Target, a C40 family peptidase from Bacillota (possibly a single domain): MGVPYVWGGTAPDGWDCSGYTQYVMKENGITIPRTAVEQYNTGTAVNKTDLKAGDLVFFTTYKPGASHVGFYMGDGKFIHASSAAKEVTINSLSEDYYTQHYIGARRYIQ

Starting nanobody (VHH): QVQLVESGGGLVQPGRSLRLSCAASGYSIVFMPSAWYRQAPGKQRELVASITLYDKTTYADSVKGRFTISRDNGKNTVYLQMNSLKPEDTAVYYCNVGRTKYWGQGTQVTVSS

Co-folded model of the target and the binder:
């Protein structure tokens, strides 16, 4: 499986995708909104070709718009919290599902 | 459950090098702020080096140019490369992840002739 389990303090089950990103950002002194939609609407847009490690990557999953988010790790990979799997895991942007559902990326400075 | 395990300490002569490792389990260090602290006998625990989200690093003045903090996200491990060791570097070294949230048990570094 992917990266080991991470305890997230703000997610309902501890595995909410945007709760995970908010938690990690908070630990780095960076405030971002609670929901994936707001995180998508607030950050600085980044083209897929310009991705750097630490950028947020967004997908449309169970509802329209930005419904899922993770951190780009470099080398086409991202880390995210899956509420279904109840764990933090690593996937590739090149996987068919994530390629088809990708909607954009955002960068939160400093 | 979260566990941080430090290794790589030991007794070395002045001028030598050591590499400390901090392996995390039950907790992802990916993009988490991480740090090394040390505590010498009779002194307060002090920050030695830190690394954050965009690989921004900081160092105590006493170790700048000699120590390097790094991490390997694939191994879920934080490192401290300690070069040109001096007797005043003698201390227990502690790994910290998540600001003050998670701490290791410490590994002893002794620099003595």

The site centers on a helical stretch of the target, Y23 to N28, and a neighboring, largely nonpolar patch of A53, G54, F71, Y72, M73 and I79. In the binder's CDR1, F31 lies across that patch, V30 meets target M73 and I79, and M32 and P33 rest on the helix. In CDR2, L53 contacts target M25 and N28, while Y54 reaches target G54, Y108 and Q110. The backbones of binder F31 and L53 both hydrogen-bond to target N28. In CDR3, R99 hydrogen-bonds to the backbone of target E27, and K101 to target Y23.

Numbering runs sequentially along each chain, with no antibody scheme, and edits always refer to the binder. All structures are models, and all effects on binding are predictions computed from them, not measurements.

The first mutant is T52L+G98S. In the starting design, binder T52 grazes target N28, and G98 grazes target E27. The pair is predicted to be helpful and is carried forward as the best design so far. S98 hydrogen-bonds to target E27, and binder P33 gains contact with target N28, which L52 still only brushes. A small hydroxyl suits a nearby carboxylate, so serine is the likelier contributor, though neither edit is tested alone.

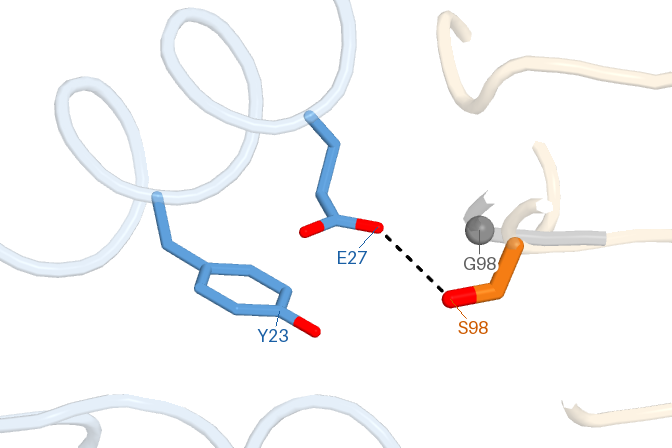
G98S beside target Y23 and E27, with the old side chain in gray, the new one in orange and target residues in blue. Here and below, any dashes link polar atoms that lie close in one sampled model; some don't hold up in repeat predictions, and the text doesn't count them.

F31P+Y54F alters two aromatics. Binder F31 covers the nonpolar patch, and Y54, in the current model, lies against target G54 and I109. Together the edits are predicted to be harmless but no improvement, and they are not kept. The binder shifts: P31 meets target V24, F71 and I79 and retains the backbone bond to N28, while F54 meets target G54 and R107. Binder L52 gains packing on target N28 as V30 loses target I79 and M32 loses target E27, so gains and losses may roughly cancel.

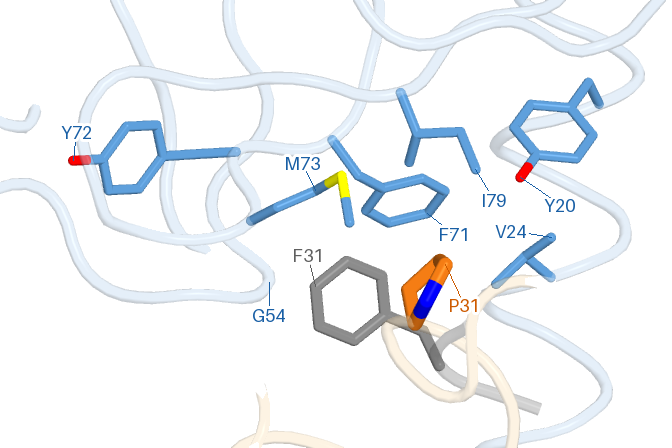
F31P with target Y20, V24, G54, F71, Y72, M73 and I79.

In Y27F+Y54S, both edits replace tyrosines. Binder Y27 only skims target P4, Y5 and V6, whereas Y54 rests on target G54 and I109. This mutant scores below the best design so far. F27 settles on target V6 and binder S98 adds a hydrogen bond to target Y23, but S54 hardly reaches target I109. Lost nonpolar bulk at position 54 plausibly outweighs those gains.

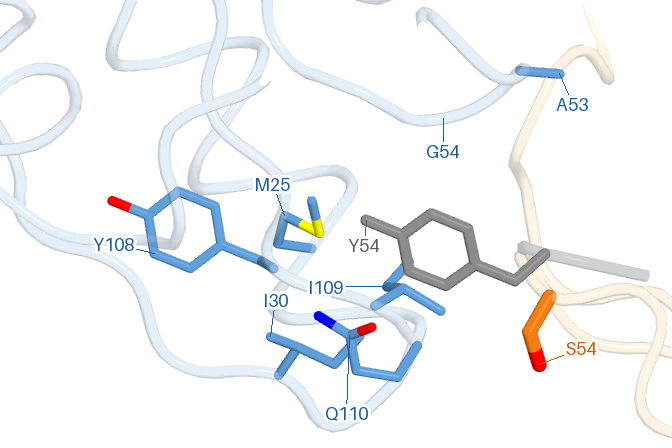
Y54S among target residues including A53, G54 and I109.

S98Y+K101P changes CDR3, where S98 hydrogen-bonds to target E27 and K101 makes a glancing contact with target T10. The result is a poorer predicted binder. Y98 merely brushes target E27, and P101 has no stable partner. Tyrosine is probably too long to place its hydroxyl where serine does, and proline may also constrain the loop.

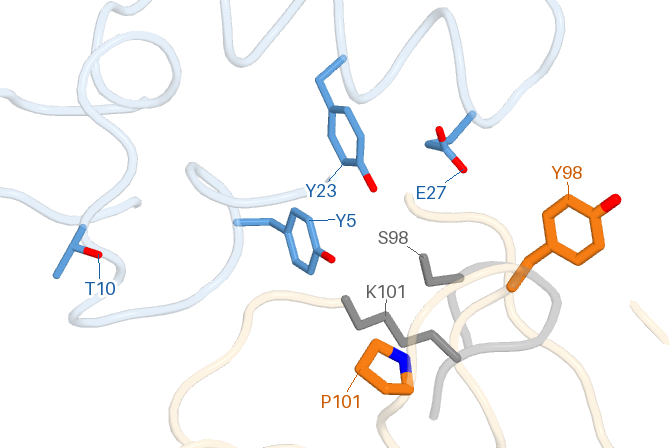
S98Y+K101P with target Y5, T10, Y23 and E27.

Next comes M32I+R99Y. Binder M32 lies along target Y23, V24 and E27, and R99 bonds to the backbone of that same E27. The combination is computed to be strongly unfavorable. The binder cannot be placed reliably, so there are no new contacts to interpret. A branched isoleucine may fit the helix less well than flexible methionine, or the arginine's bond may be missed.

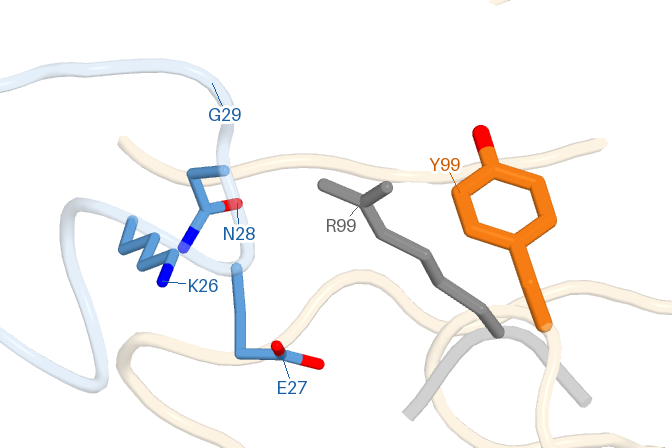
R99Y laid onto the earlier design's pose, beside target K26, E27, N28 and G29.

K56I+K101D replaces two lysines at the fringe of the interface, K56 near target I109 and Q110, and K101 near target T10. The mutant scores about level with the best design so far and is not adopted. Neither new residue holds a contact with the target. In this design, the lysines appear to have little to lose.

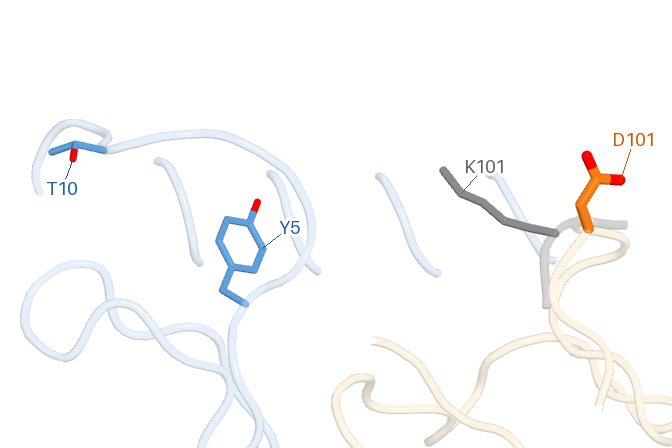
K101D with target Y5 and T10.

P33A+R99Y acts on two residues facing the helix: binder P33 presses on target E27 and N28, and R99 bonds to the target's E27 backbone. It is predicted to be very harmful. A33 and Y99 keep only faint contact with those partners, and the hydrogen bond is gone. A looser hold on the helix is the likely cause. R99Y now features in two large losses, although always with a second edit.

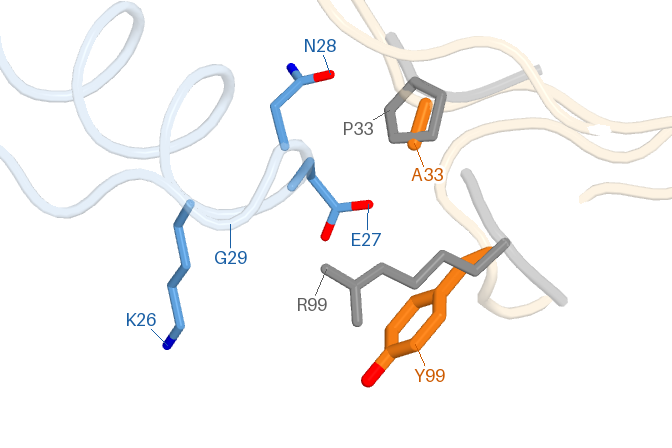
P33A+R99Y with target K26, E27, N28 and G29.

Y27I+Y54L returns to binder Y27, which skims target P4 to V6, and Y54, which rests on target G54 and I109. This is a better predicted binder, and it becomes the best design so far, with T52L+G98S retained. I27 packs against target V3 and L54 against target A53, while binder L53 loses target M25. Medium-sized aliphatic side chains may fit these nonpolar spots better than tyrosines do.

CDR3 also engages more closely. Binder S98 and K101 both hydrogen-bond to target Y23 in this model, R99 packs against target E27, and K101 forms a salt bridge with that glutamate. Part of the gain may therefore be indirect, and it cannot be assigned to either edit alone.

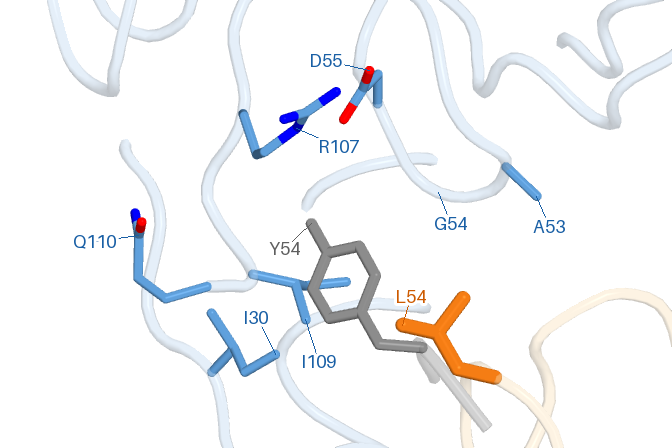
Y54L among target residues including A53, G54, R107 and I109.

G26E+R99L replaces a glycine that grazes target G2 and V3, and the arginine that now both bonds to and lies against target E27. The pair is computed to be unfavorable. E26 reaches target P4, and L99 keeps the packing on target E27 without the hydrogen bond. Binder K101 also loses its bonds to target Y23 and E27, suggesting that arginine helps hold the neighboring polar contacts in place.

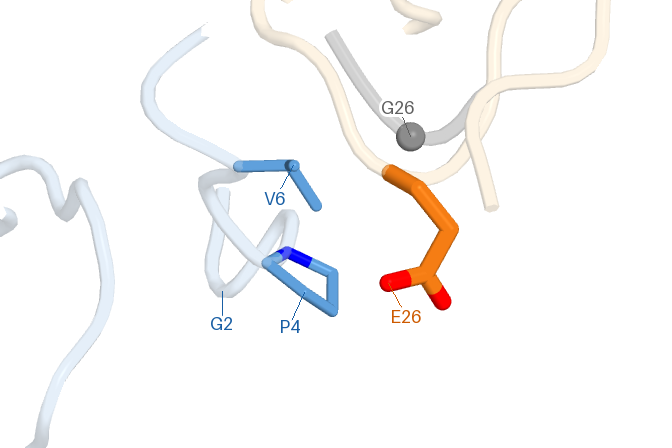
G26E with target G2, P4 and V6.

In L52P+R99F, the outgoing leucine has only slight contact with target N28, while the arginine holds target E27. The mutant scores far below the best design so far, and its model gives no trustworthy binding position. Contacts cannot explain the drop, but phenylalanine has no side-chain hydrogen-bond donor, and proline could distort the backbone next to binder L53.

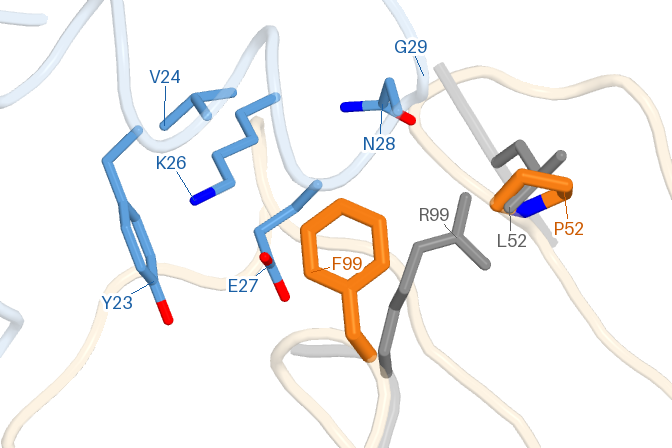
L52P+R99F laid onto the earlier design's pose, near target residues including Y23, E27 and N28.

P33R+R99Q exchanges the proline lying on target E27 and N28, along with the arginine bonded to the target's E27 backbone. The edits are predicted to be harmful. Both new residues pack against target E27, and Q99 bonds to it through its own backbone. However, binder M32 loses target V24, and K101 again loses both polar links. Keeping contact with the glutamate seems insufficient when the surrounding interactions loosen.

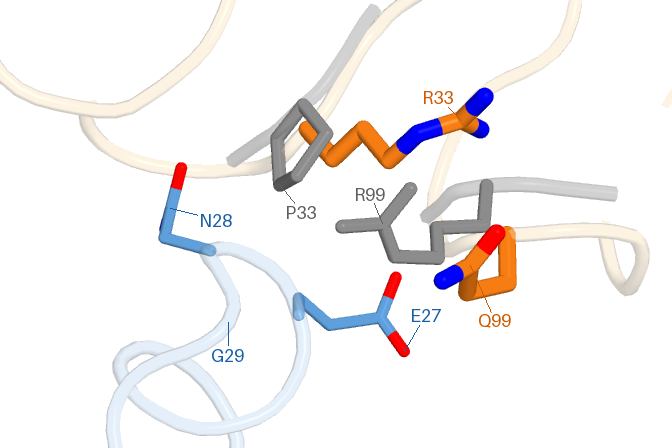
P33R+R99Q with target E27, N28 and G29.

L54W+Y102K involves binder L54, which sits on target A53, and Y102, which sits on target P12. It yields a much poorer predicted binder. W54 lies against target I109 instead, and K102 finds no lasting contact. Binder L53 trades target I109 for M25, while P33 and R99 lose packing on target N28 and E27, respectively. The bulky indole may displace its neighbors, though losing the tyrosine ring against proline could matter as much.

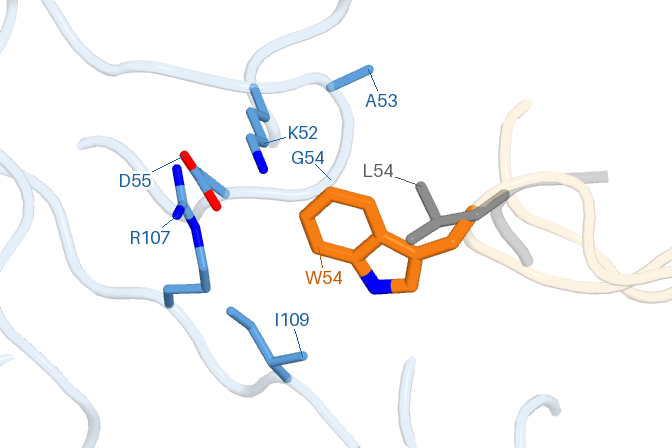
L54W among target residues including A53, G54 and I109.

S98Q+K101M changes two residues that each link target Y23 and E27, S98 by hydrogen bonds and K101 by a hydrogen bond and a salt bridge. The effect is computed to be highly unfavorable. Q98 bonds to and packs against target Y23 only, and M101 has no steady partner. Losing both links to the carboxylate is the probable cause. The earlier tolerance of K101D fits this reading, since that design has no such salt bridge to lose.

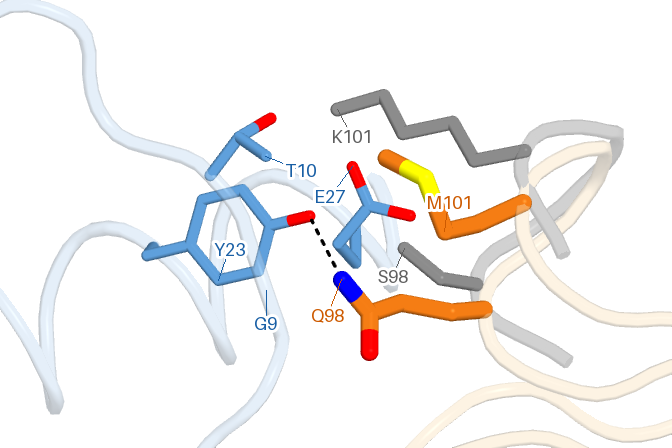
S98Q+K101M with target G9, T10, Y23 and E27.

With M32V+S98Y, the residues replaced are the methionine on target Y23 and V24 and the serine bonded to target Y23 and E27. The pair is predicted to be severely harmful, and no dependable pose emerges. One possible reason is that valine falls short of the helix while tyrosine crowds it.

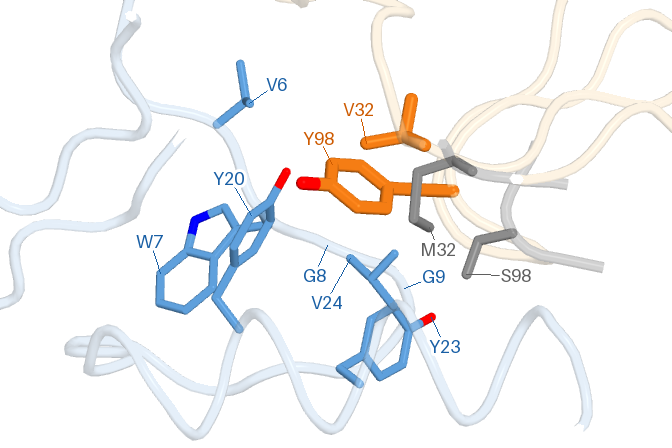
M32V+S98Y among target residues including Y20, Y23 and V24.

S28P+V30F lies within CDR1, where S28 contacts target M1, and V30 contacts target M73 and I79. It scores far below the best design so far. P28 spreads over target M1, V3, W15, Y20 and V88, and F30 keeps the valine's partners, but binder F31 loses target M73 and M32 loses target V24. The added contacts seem to come at the expense of the loop's central packing, perhaps through extra bulk or a stiffer backbone.

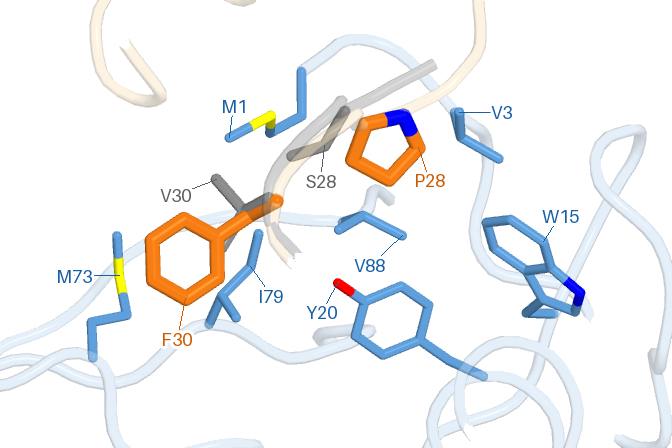
S28P+V30F with target M1, V3, W15, Y20, M73, I79 and V88.

M32A+S98R again replaces the methionine on target Y23 and V24 and the serine linking target Y23 and E27. This mutant is a far poorer predicted binder, and its placement on the target is uncertain. Alanine presumably gives up most of methionine's packing, and arginine may be too large for the serine's place, despite a charge that complements the glutamate.

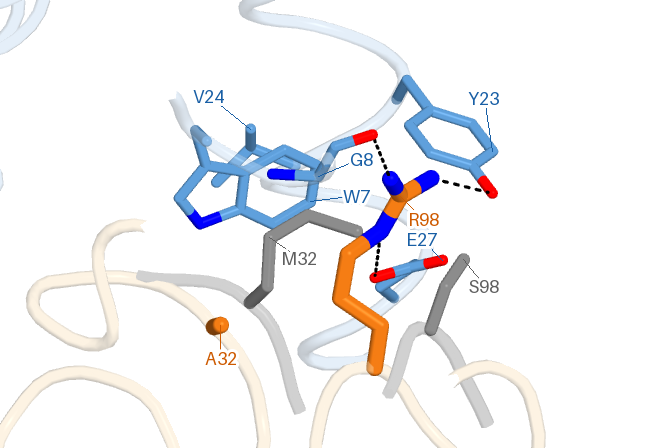
M32A+S98R with target W7, G8, Y23, V24 and E27.

F31R+L53S changes the two residues whose backbones bond to target N28. Binder F31 also covers target G54, F71, M73 and I79, and L53 lies against target N28 and I109. The edits are computed to be very unfavorable, and the complex cannot be modelled with confidence. A charge on the nonpolar patch is likely costly, as is shrinking the leucine, but the two effects are not separated.

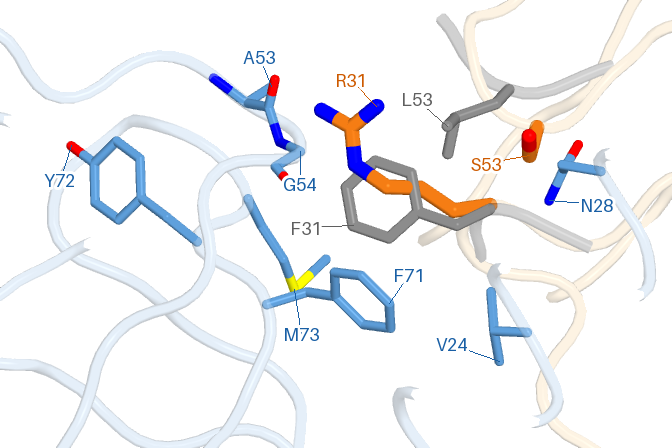
F31R+L53S laid onto the earlier design's pose, near target residues including N28, G54, F71 and M73.

The best design overall is Y27I+T52L+Y54L+G98S. It is a better predicted binder than the starting nanobody, with an interface modelled at moderate confidence.

Final sequence: QVQLVESGGGLVQPGRSLRLSCAASGISIVFMPSAWYRQAPGKQRELVASILLLDKTTYADSVKGRFTISRDNGKNTVYLQMNSLKPEDTAVYYCNVSRTKYWGQGTQVTVSS

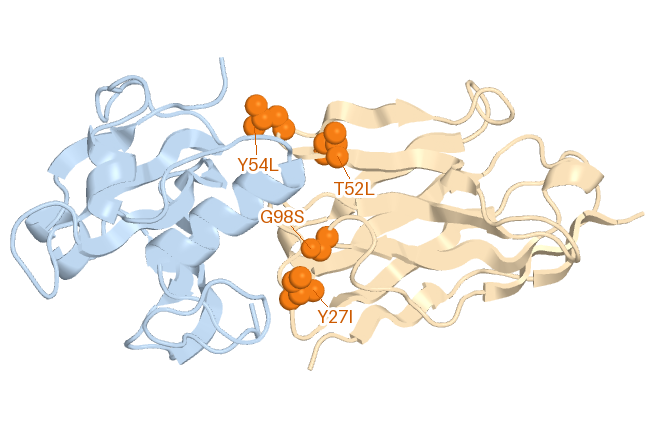
The whole final complex, with the target in pale blue, the binder in pale orange and side chains that differ from the start as orange spheres.

The predictions favor a binder that combines nonpolar packing from CDR1 and CDR2 with a polar hold on the target helix from CDR3. Because every mutant carries two edits, preferences at single positions remain inferences. Binder V30 and F31 cover the patch around target M73 and I79, and position 31 appears to need a nonpolar side chain, with proline tolerated in one pairing. Flexible M32 and compact P33 fit the helix, while the backbones of F31 and L53 hold target N28. At the edges, medium aliphatic residues at binder 27 and 54 suit target V3 and A53, and Y102 rests on target P12.

Around target Y23 and E27, the models favor a small hydrogen-bonding serine at binder 98, arginine at 99 and lysine at 101. They argue against large residues at 98, aromatics at 99, shorter or branched replacements at 32, a charge at 31, and either a tiny polar or a very bulky side chain at 54. Extra contacts at the rim are not predicted to pay when the central packing or the bonds to target E27 are lost.